Designing a minibinder against a Scrofimicrobium DUF3000 family protein

The target is a DUF3000 family protein from Scrofimicrobium, and the sequence used here may be a single domain of it. The binder is a helical minibinder of 68 residues.

Target sequence: MTIHEPPHDFVNALLSIRDANLPDGLLVKEVPAPGRLAPYAAAINLTTEAEQGDHPLAHSTFVLLYDPEQTDNWGGDLRLVGHVRTQIDQEMSADPVLVDMTWADFLTSLDEAGAHYESPLGTVTRELSQSFGGLELRASALNIELRCSWTPQSQIGNHYEAWANFILLTAGCGEDHPFGLEVRGD

Starting binder: MDEDEPMDYKEMLEFGKEFAKENAKNGDPEDAQYIFFTAFHIFAPYIIMDEPISRKELREKVEKRLGL

Folding the sequences together gives this model.
């Protein structure tokens, strides 16, 4: 009886996620992968410790997929899927460039972490929701949402760290990198 | 073989292969592969989160998932 070995690339990706150095300010929890997206999948929730109104500022899911039958569609055997929903205030909600900046910040976060990628796809959504009824906990909410996927072309741990930094950035918890400080000592 | 000691990731992989071989219906290779996938998805979170799980605990979880 022959059982095919687990894919080395997927196991190595799991190990790189385990060994990653995440920024402070996130609660991390493994969760079941959504749906049956691939023969091998793993999913992790990253949620800001910072809250507003009994809800985290940002809540996200990072999904790792491995499917060798999708190589032509993905441009590789691995695919990453990201989902984040972040509370925003009225000033941010009214900003005409918010949607474009959110996408640009996502890609920049990957670049800054050395997380090389191909075929990024995604949708950024500005969300206003209104609740009704005397027993409802929430009257209204303003959120920005990103749903994305991309094909990693480098170590998965760097993508996971980039995602974590991006989540904090969207929540206003990110570390600032003033231009001179990054190149201090030149 | 201590059923109560935590496994590392290599031991989890070996458990999955052994369990699938032992439990495949009529020794069917496709059923063995399906059982292995099920076991792998159950133990992969323990790799990612670096959480301990014993062979006994993992067997119980896989058996429950498969209805054994």

The site on the target takes in the N-terminal loop (M1 to P6), a helix carrying F10, V11, L14, L15, I17 and R18, and strand and loop residues between E30 and I44. The starting binder, which serves as the first lead, meets this surface mainly with its second helix, while its first helix lies against the target's N-terminal region.

All structures here are computed, and every change in binding reflects a model's rating of the predicted interface, with nothing measured. Each mutant is built on the current lead and compared with it. Swaps always refer to binder residues.

1. I47A shortens a side chain on the second helix that rests against the target's L14. The swap is predicted to diminish binding, and the model finds no dependable placement for the mutant. Alanine probably leaves too little hydrocarbon to cover that leucine. The starting design remains the lead.

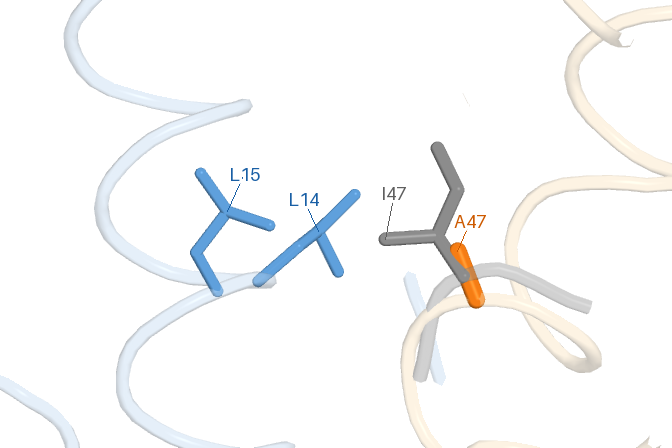
Close-up of I47A with target L14 and L15, where, as in all close-ups, the old side chain is gray, the new one orange and the target's residues blue. These views use one predicted model apiece and draw its polar contacts as dashes; the text follows the consensus of the predictions, so the two can differ.

2. L13Y+I47L+D50Q changes L13 in the first helix, which contacts target P6, I47, which contacts target L14, and D50 in the loop after the second helix, which lies against target R18. Predicted binding diminishes, and the lead is unchanged. The docking is too uncertain to read new contacts from. A bulkier ring at 13, different branching at 47 or the loss of a negative charge near the arginine could each be responsible.

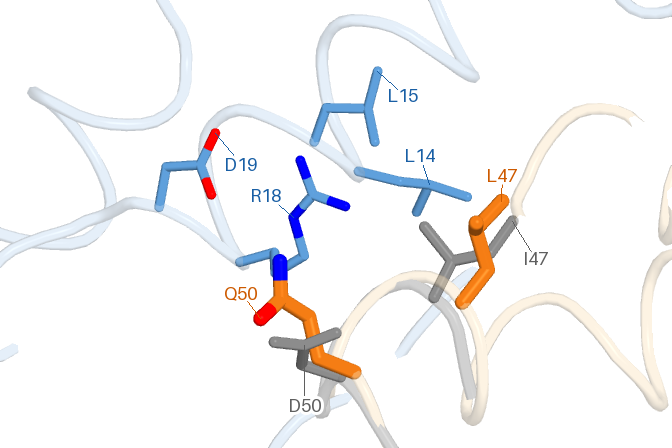
I47L and D50Q, with the mutant laid onto the earlier design's pose, beside target L14, L15, R18 and D19.

3. K10E+H41N+P45M alters one position in the first helix and two in the second. K10 has no lasting contact with the target. H41 hydrogen-bonds to the backbone of target P39 and sits against target Y40 and A41, and P45 touches target E30. The combination is predicted to boost binding greatly, and it becomes the current lead. E10 likewise stays clear of the target. N41 keeps the histidine's contacts and adds a hydrogen bond to the backbone of target A41, while M45 extends across target E30, V31 and P32. Elsewhere, binder Q33, Y34 and A44 pick up target I3, R36 and L14 respectively, as binder Y9 eases off target V11 and L15 and binder M49 leaves target V28. An asparagine amide can both donate and accept hydrogen bonds, which suits exposed backbone, and methionine reaches surface that proline cannot. Both are plausible contributors, but the gain belongs to the three swaps together.

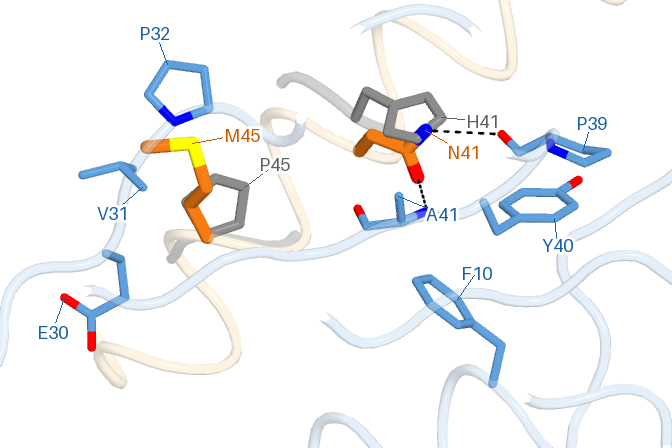
H41N and P45M among target F10, E30, V31, P32, P39, Y40 and A41.

4. A32F+I48W+M49N falls entirely on the second helix. A32 lies against target M1 and I3, I48 nestles among target L14, I17, E30 and I44, and M49 touches target E30. The model predicts sharply diminished binding, so the mutant is dropped. No reliable complex emerges. Large rings at 32 and 48 may overfill spaces that fit smaller side chains, although neither can be separated from the other or from M49N.

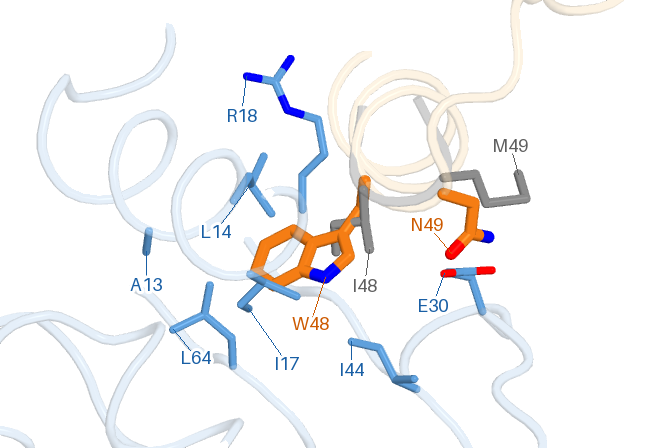
I48W and M49N, with the mutant laid onto the earlier design's pose, near target A13, L14, I17, R18, E30, I44 and L64.

5. F36R replaces a second-helix ring that lies on target I3 and P6. This is predicted to diminish binding severely, and the current lead stands. The binder docks differently, with R36 only grazing target N73. A flexible, charged side chain is probably a poor substitute for a flat, nonpolar one against isoleucine and proline.

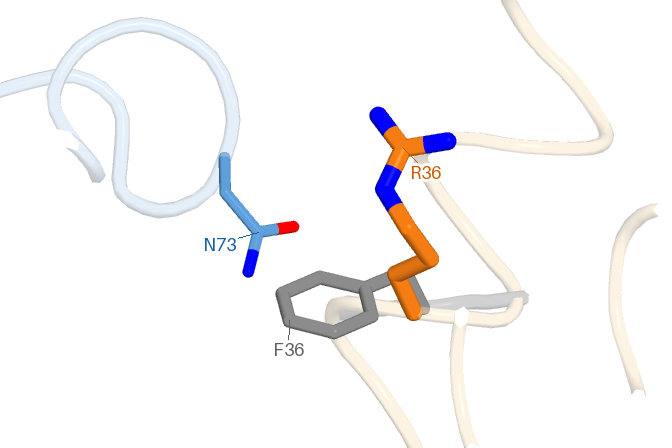
F36R near target N73, with the old binder laid onto the new pose.

6. Y9G removes a first-helix side chain that only brushes target P6 and V11 in the current lead. Predicted binding is greatly diminished, and the swap is not kept. G9 makes no lasting contact and the binder shifts. Binder K17 loses both its packing and its salt bridge with target E5, and binder K21 comes away from target I3. The tyrosine's light contacts hardly account for so much. Since glycine tends to destabilize helices, the swap may unsettle the first helix and the lysines it presents.

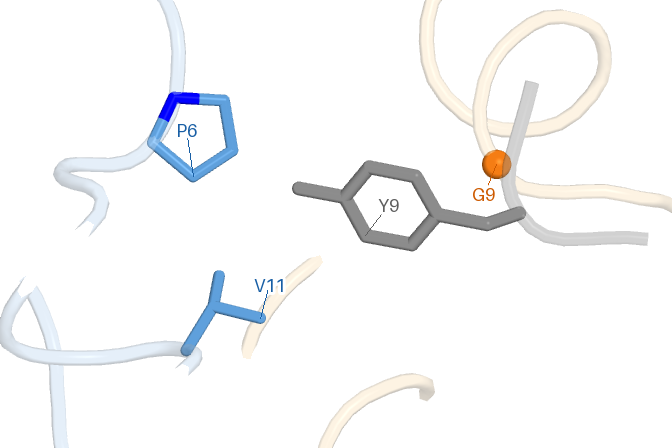
Y9G beside target P6 and V11.

7. M45K puts a positive charge where methionine spans target E30, V31 and P32. A large drop in binding is predicted, and M45 stays. K45 contacts only E30, with no salt bridge evident. Binder N41 loses its hydrogen bond to target A41 and its packing against target Y40, and binder Y34 leaves target R36. New contacts from binder Y9 to target V11 and from binder F36 to target E5 do not compensate. Despite the nearby glutamate, this position seems to need nonpolar reach toward the valine and proline.

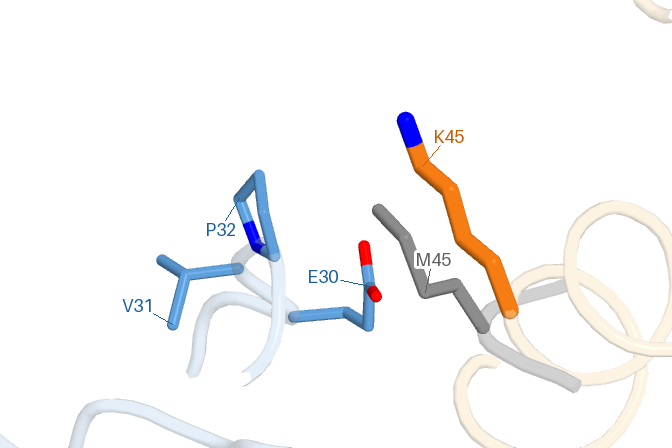
M45K with target E30, V31 and P32.

8. N41D turns an amide into a carboxylate at the residue that hydrogen-bonds to the backbone of target P39 and A41 and lies against target Y40 and A41. Predicted binding is about the same, and the current lead is retained. The binder adopts a different pose, however, in which D41 touches target L121 and hydrogen-bonds to target S149. A charged aspartate cannot donate a hydrogen bond from its side chain, which may explain the move. The tie therefore does not show that aspartate can do asparagine's job at the original site.

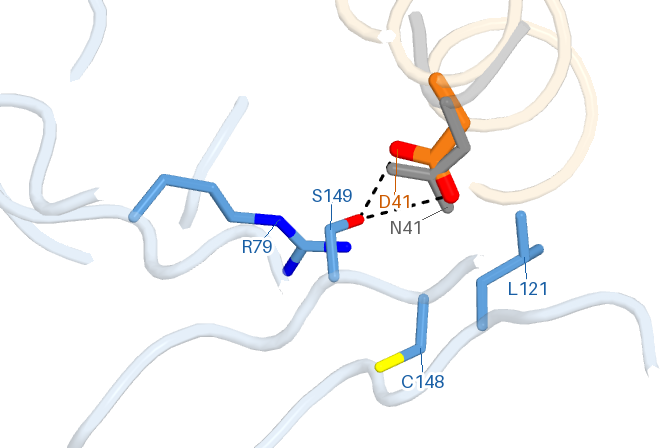
N41D with target R79, L121, C148 and S149, the old binder being laid onto the new pose.

9. N41L places a nonpolar side chain of similar size at that same position, where asparagine bonds to the backbone of target P39 and A41. The swap is predicted to diminish binding heavily and is discarded. The model cannot settle on a binding mode. Leucine would cover polar backbone groups without offering them a partner, a likely reason for the loss.

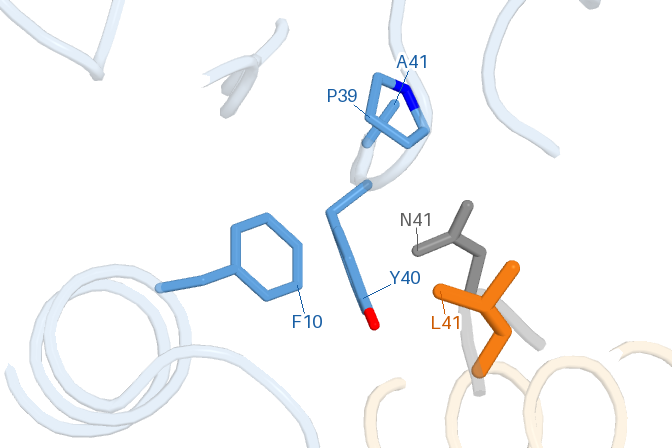
N41L next to target F10, P39, Y40 and A41.

10. A44P changes a small second-helix residue that sits against target L14. Binding is strongly diminished in the prediction, leaving the lead as it is. The mutant has no convincing docked position. Proline lacks the backbone NH that a helix uses for hydrogen bonding, so it may distort the stretch that presents binder N41, M45 and I48. The starting design does carry a proline at 45, so the cost may be specific to this position.

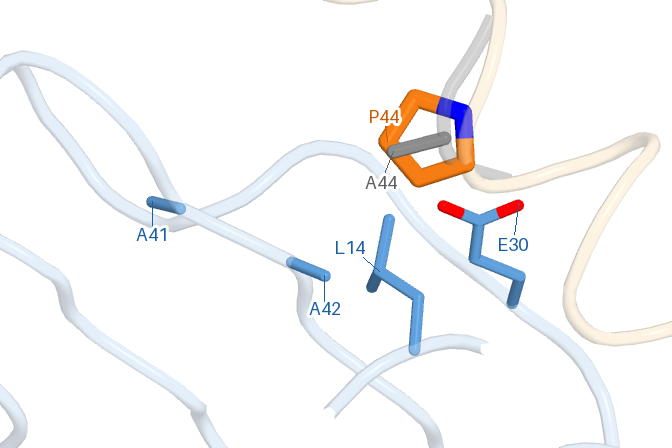
A44P with target L14, E30, A41 and A42.

11. I48V takes one carbon from the side chain set among target L14, I17, E30 and I44. The mutant is predicted to bind far more weakly and is set aside. V48 still touches L14, I17 and I44 but no longer reaches E30, and farther away binder Q33 loses its contact with target I3. Such a large effect from a small trim suggests that this hollow needs to be filled closely.

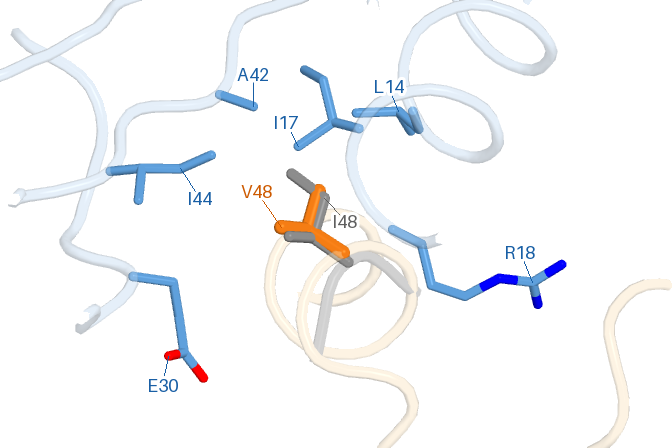
I48V among target L14, I17, R18, E30, A42 and I44.

12. E63K reverses a charge on the third helix, at a residue with no sustained contact with the target. It is predicted to boost binding, and the mutant takes over as the current lead. K63 does not engage the target either, so the contacts offer no explanation. The target is acidic overall, and a less negative binder may suit it, but that is conjecture.

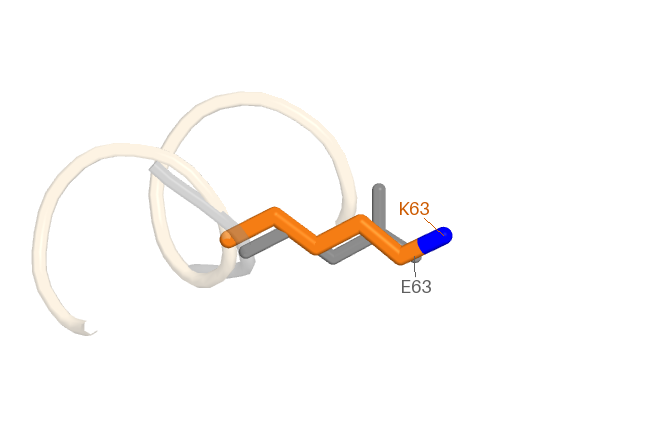
Close-up of E63K, with no target residue near enough to be drawn.

13. F37E exchanges a second-helix ring lying on target P39 and Y40 for an acidic side chain. The prediction is a boost in binding, and F37E joins the current lead. E37 rests against the same residues, and binder A32 gains a contact with target I3. The hydrocarbon stem of glutamate apparently supplies enough packing here. Its charge may also suit the neighborhood of target R36, though no salt bridge is seen and the reason for the gain remains uncertain.

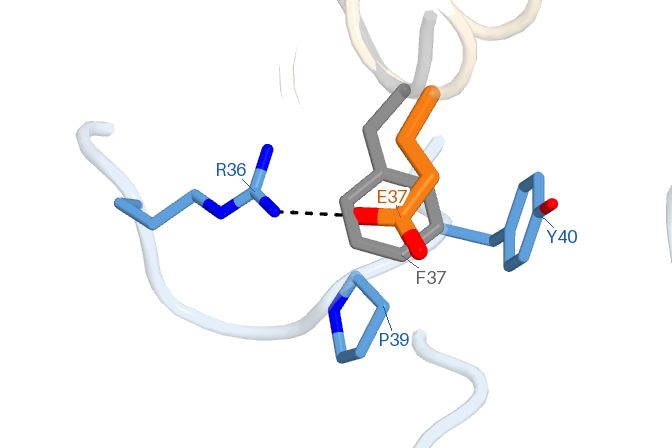
F37E beside target R36, P39 and Y40.

14. K21D replaces a first-helix lysine that leans on target I3. Predicted binding is essentially unchanged, so the current lead keeps K21. D21 touches target M1 instead. This edge of the interface appears able to trade one contact with the target's N-terminus for another, regardless of the side chain's charge.

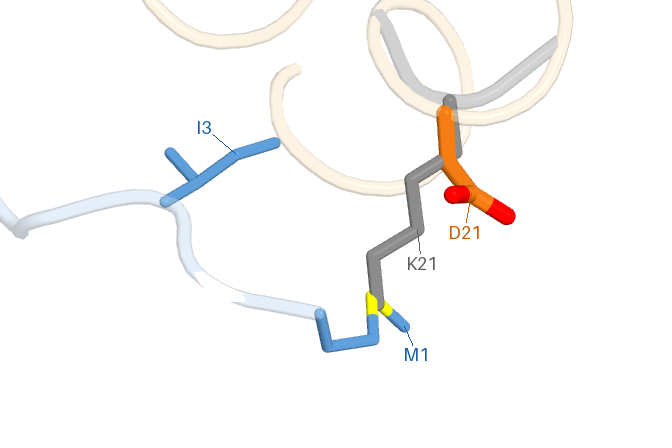
K21D with target M1 and I3.

15. Q33Y+F36H+E37N changes three neighbors on the second helix. Q33 lies against target H4 and hydrogen-bonds to its backbone, F36 covers target I3, E5 and P6, and E37 contacts target P39 and Y40. Together the swaps are predicted to diminish binding greatly, and none is carried forward. Y33 lacks the backbone bond and only skims target T2, I3, P39 and Y40, while H36 retains just I3. N37 keeps its packing and adds a hydrogen bond to target Y40. Binder K17 stops packing against target I3 and E5, and binder K21 loses target I3. A looser hold on the target's N-terminal loop is the likely cause, though no single swap can be blamed.

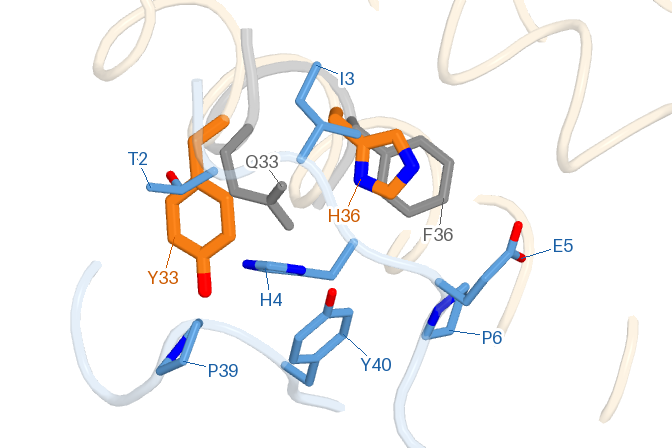
F36H and Q33Y with target T2, I3, H4, E5, P6, P39 and Y40.

16. I48S introduces a small polar residue where isoleucine contacts target L14, I17, E30 and I44. Modelled binding diminishes steeply, and I48 is retained. Of those partners S48 keeps only I17, while its backbone forms a hydrogen bond with the backbone of target R18. Binder A44 gains target F10 and binder M49 gains target V28. As with valine, the hollow is probably underfilled, and these new contacts do not make up for it.

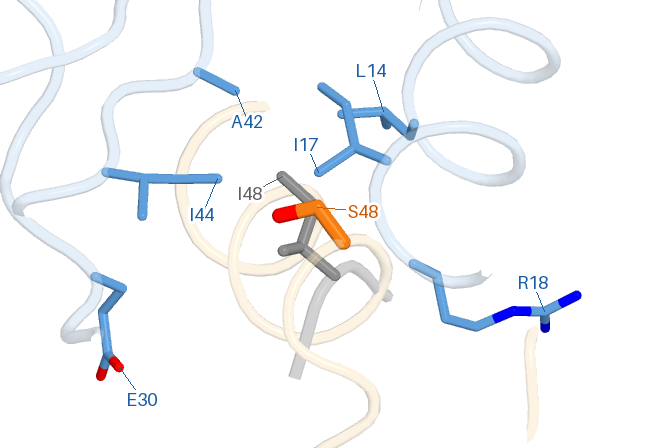
I48S among target L14, I17, R18, E30, A42 and I44.

17. G27E+Y34F+M49Q changes G27, in the loop between the first two helices, which scarcely reaches target M1, along with Y34 and M49 on the second helix, which contact target R36 and E30 respectively. The model predicts no appreciable change in binding, and the current lead stays. E27 now rests on M1, while F34 and Q49 keep their predecessors' partners. Unless opposing effects cancel, neither the hydroxyl at 34 nor the methionine at 49 seems essential.

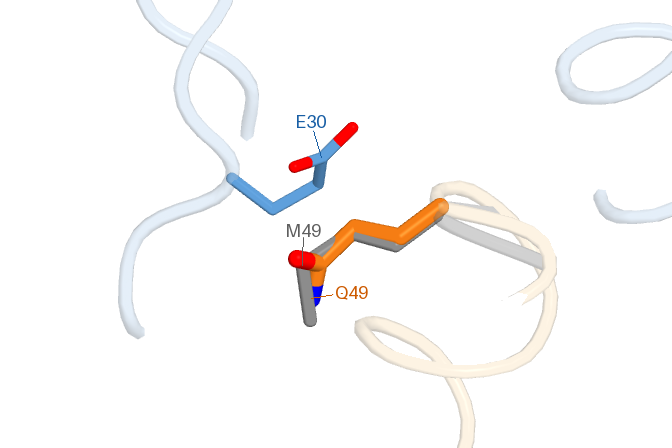
M49Q beside target E30.

18. D28I alters a residue in that same loop that is only faintly in touch with target M1. The swap is predicted to diminish binding drastically and is not adopted. The binder takes up a different pose, and I28 has no stable contact with the target. The old contact is too slight to explain this. Aspartate just ahead of a helix often caps it, so isoleucine may destabilize the start of the second helix.

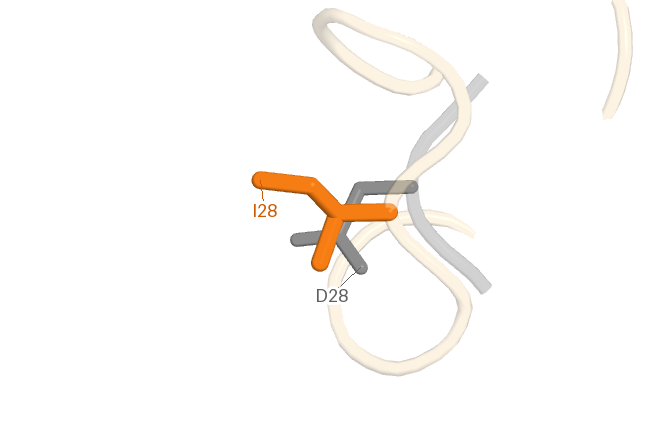
D28I with the old binder laid onto the new pose and no target residue near enough to be drawn.

The best design overall is mutant 13, which carries K10E+F37E+H41N+P45M+E63K. It is predicted to bind far better than the starting design, and the model is confident in its interface.

Final binder: MDEDEPMDYEEMLEFGKEFAKENAKNGDPEDAQYIFETAFNIFAMYIIMDEPISRKELREKVKKRLGL

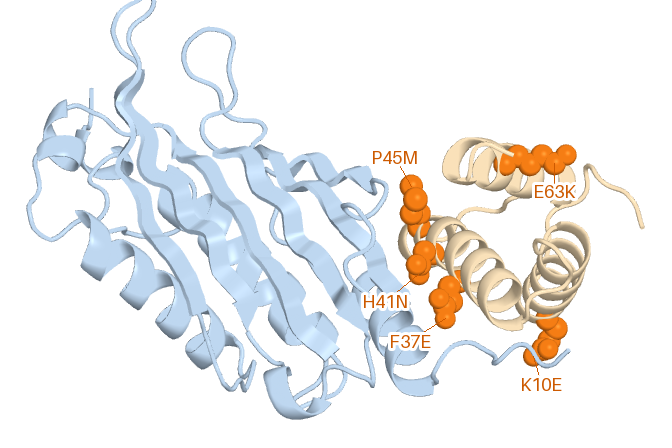
The whole final complex, with the target in pale blue, the binder in pale orange and the side chains that differ from the start as orange spheres.

Against this target, the predictions favor an interface carried by the binder's second helix, with closely fitted nonpolar side chains over the target's L14. Binder position 48 does best as isoleucine, filling the hollow among target L14, I17, E30 and I44, where valine and serine both fall far short. Binder I47 and A44 flank it, and F40, which is never swapped, spans target P6, F10, V11, L14 and Y40. At binder position 45, methionine reaches target V31 and P32 and is strongly favored over lysine. At binder position 41, asparagine pairs with the backbone of target P39 and A41.

On the target's N-terminal loop, the favored arrangement has binder F36 over I3 and P6, binder Q33 bonded to the backbone of H4, and binder K17 in a salt bridge with E5. Glutamate is preferred to phenylalanine at binder position 37, and lysine to glutamate at 63, away from the interface. Binder position 21 looks permissive, as do 27, 34 and 49 when changed together.

The predictions argue against shrinking binder I47 or I48, against arginine at 36, and against leucine at 41, where aspartate also calls for caution because it changes the pose. They also disfavor swaps that may disturb the binder's helices, namely Y9G, A44P and D28I, even where the original residue has little contact with the target.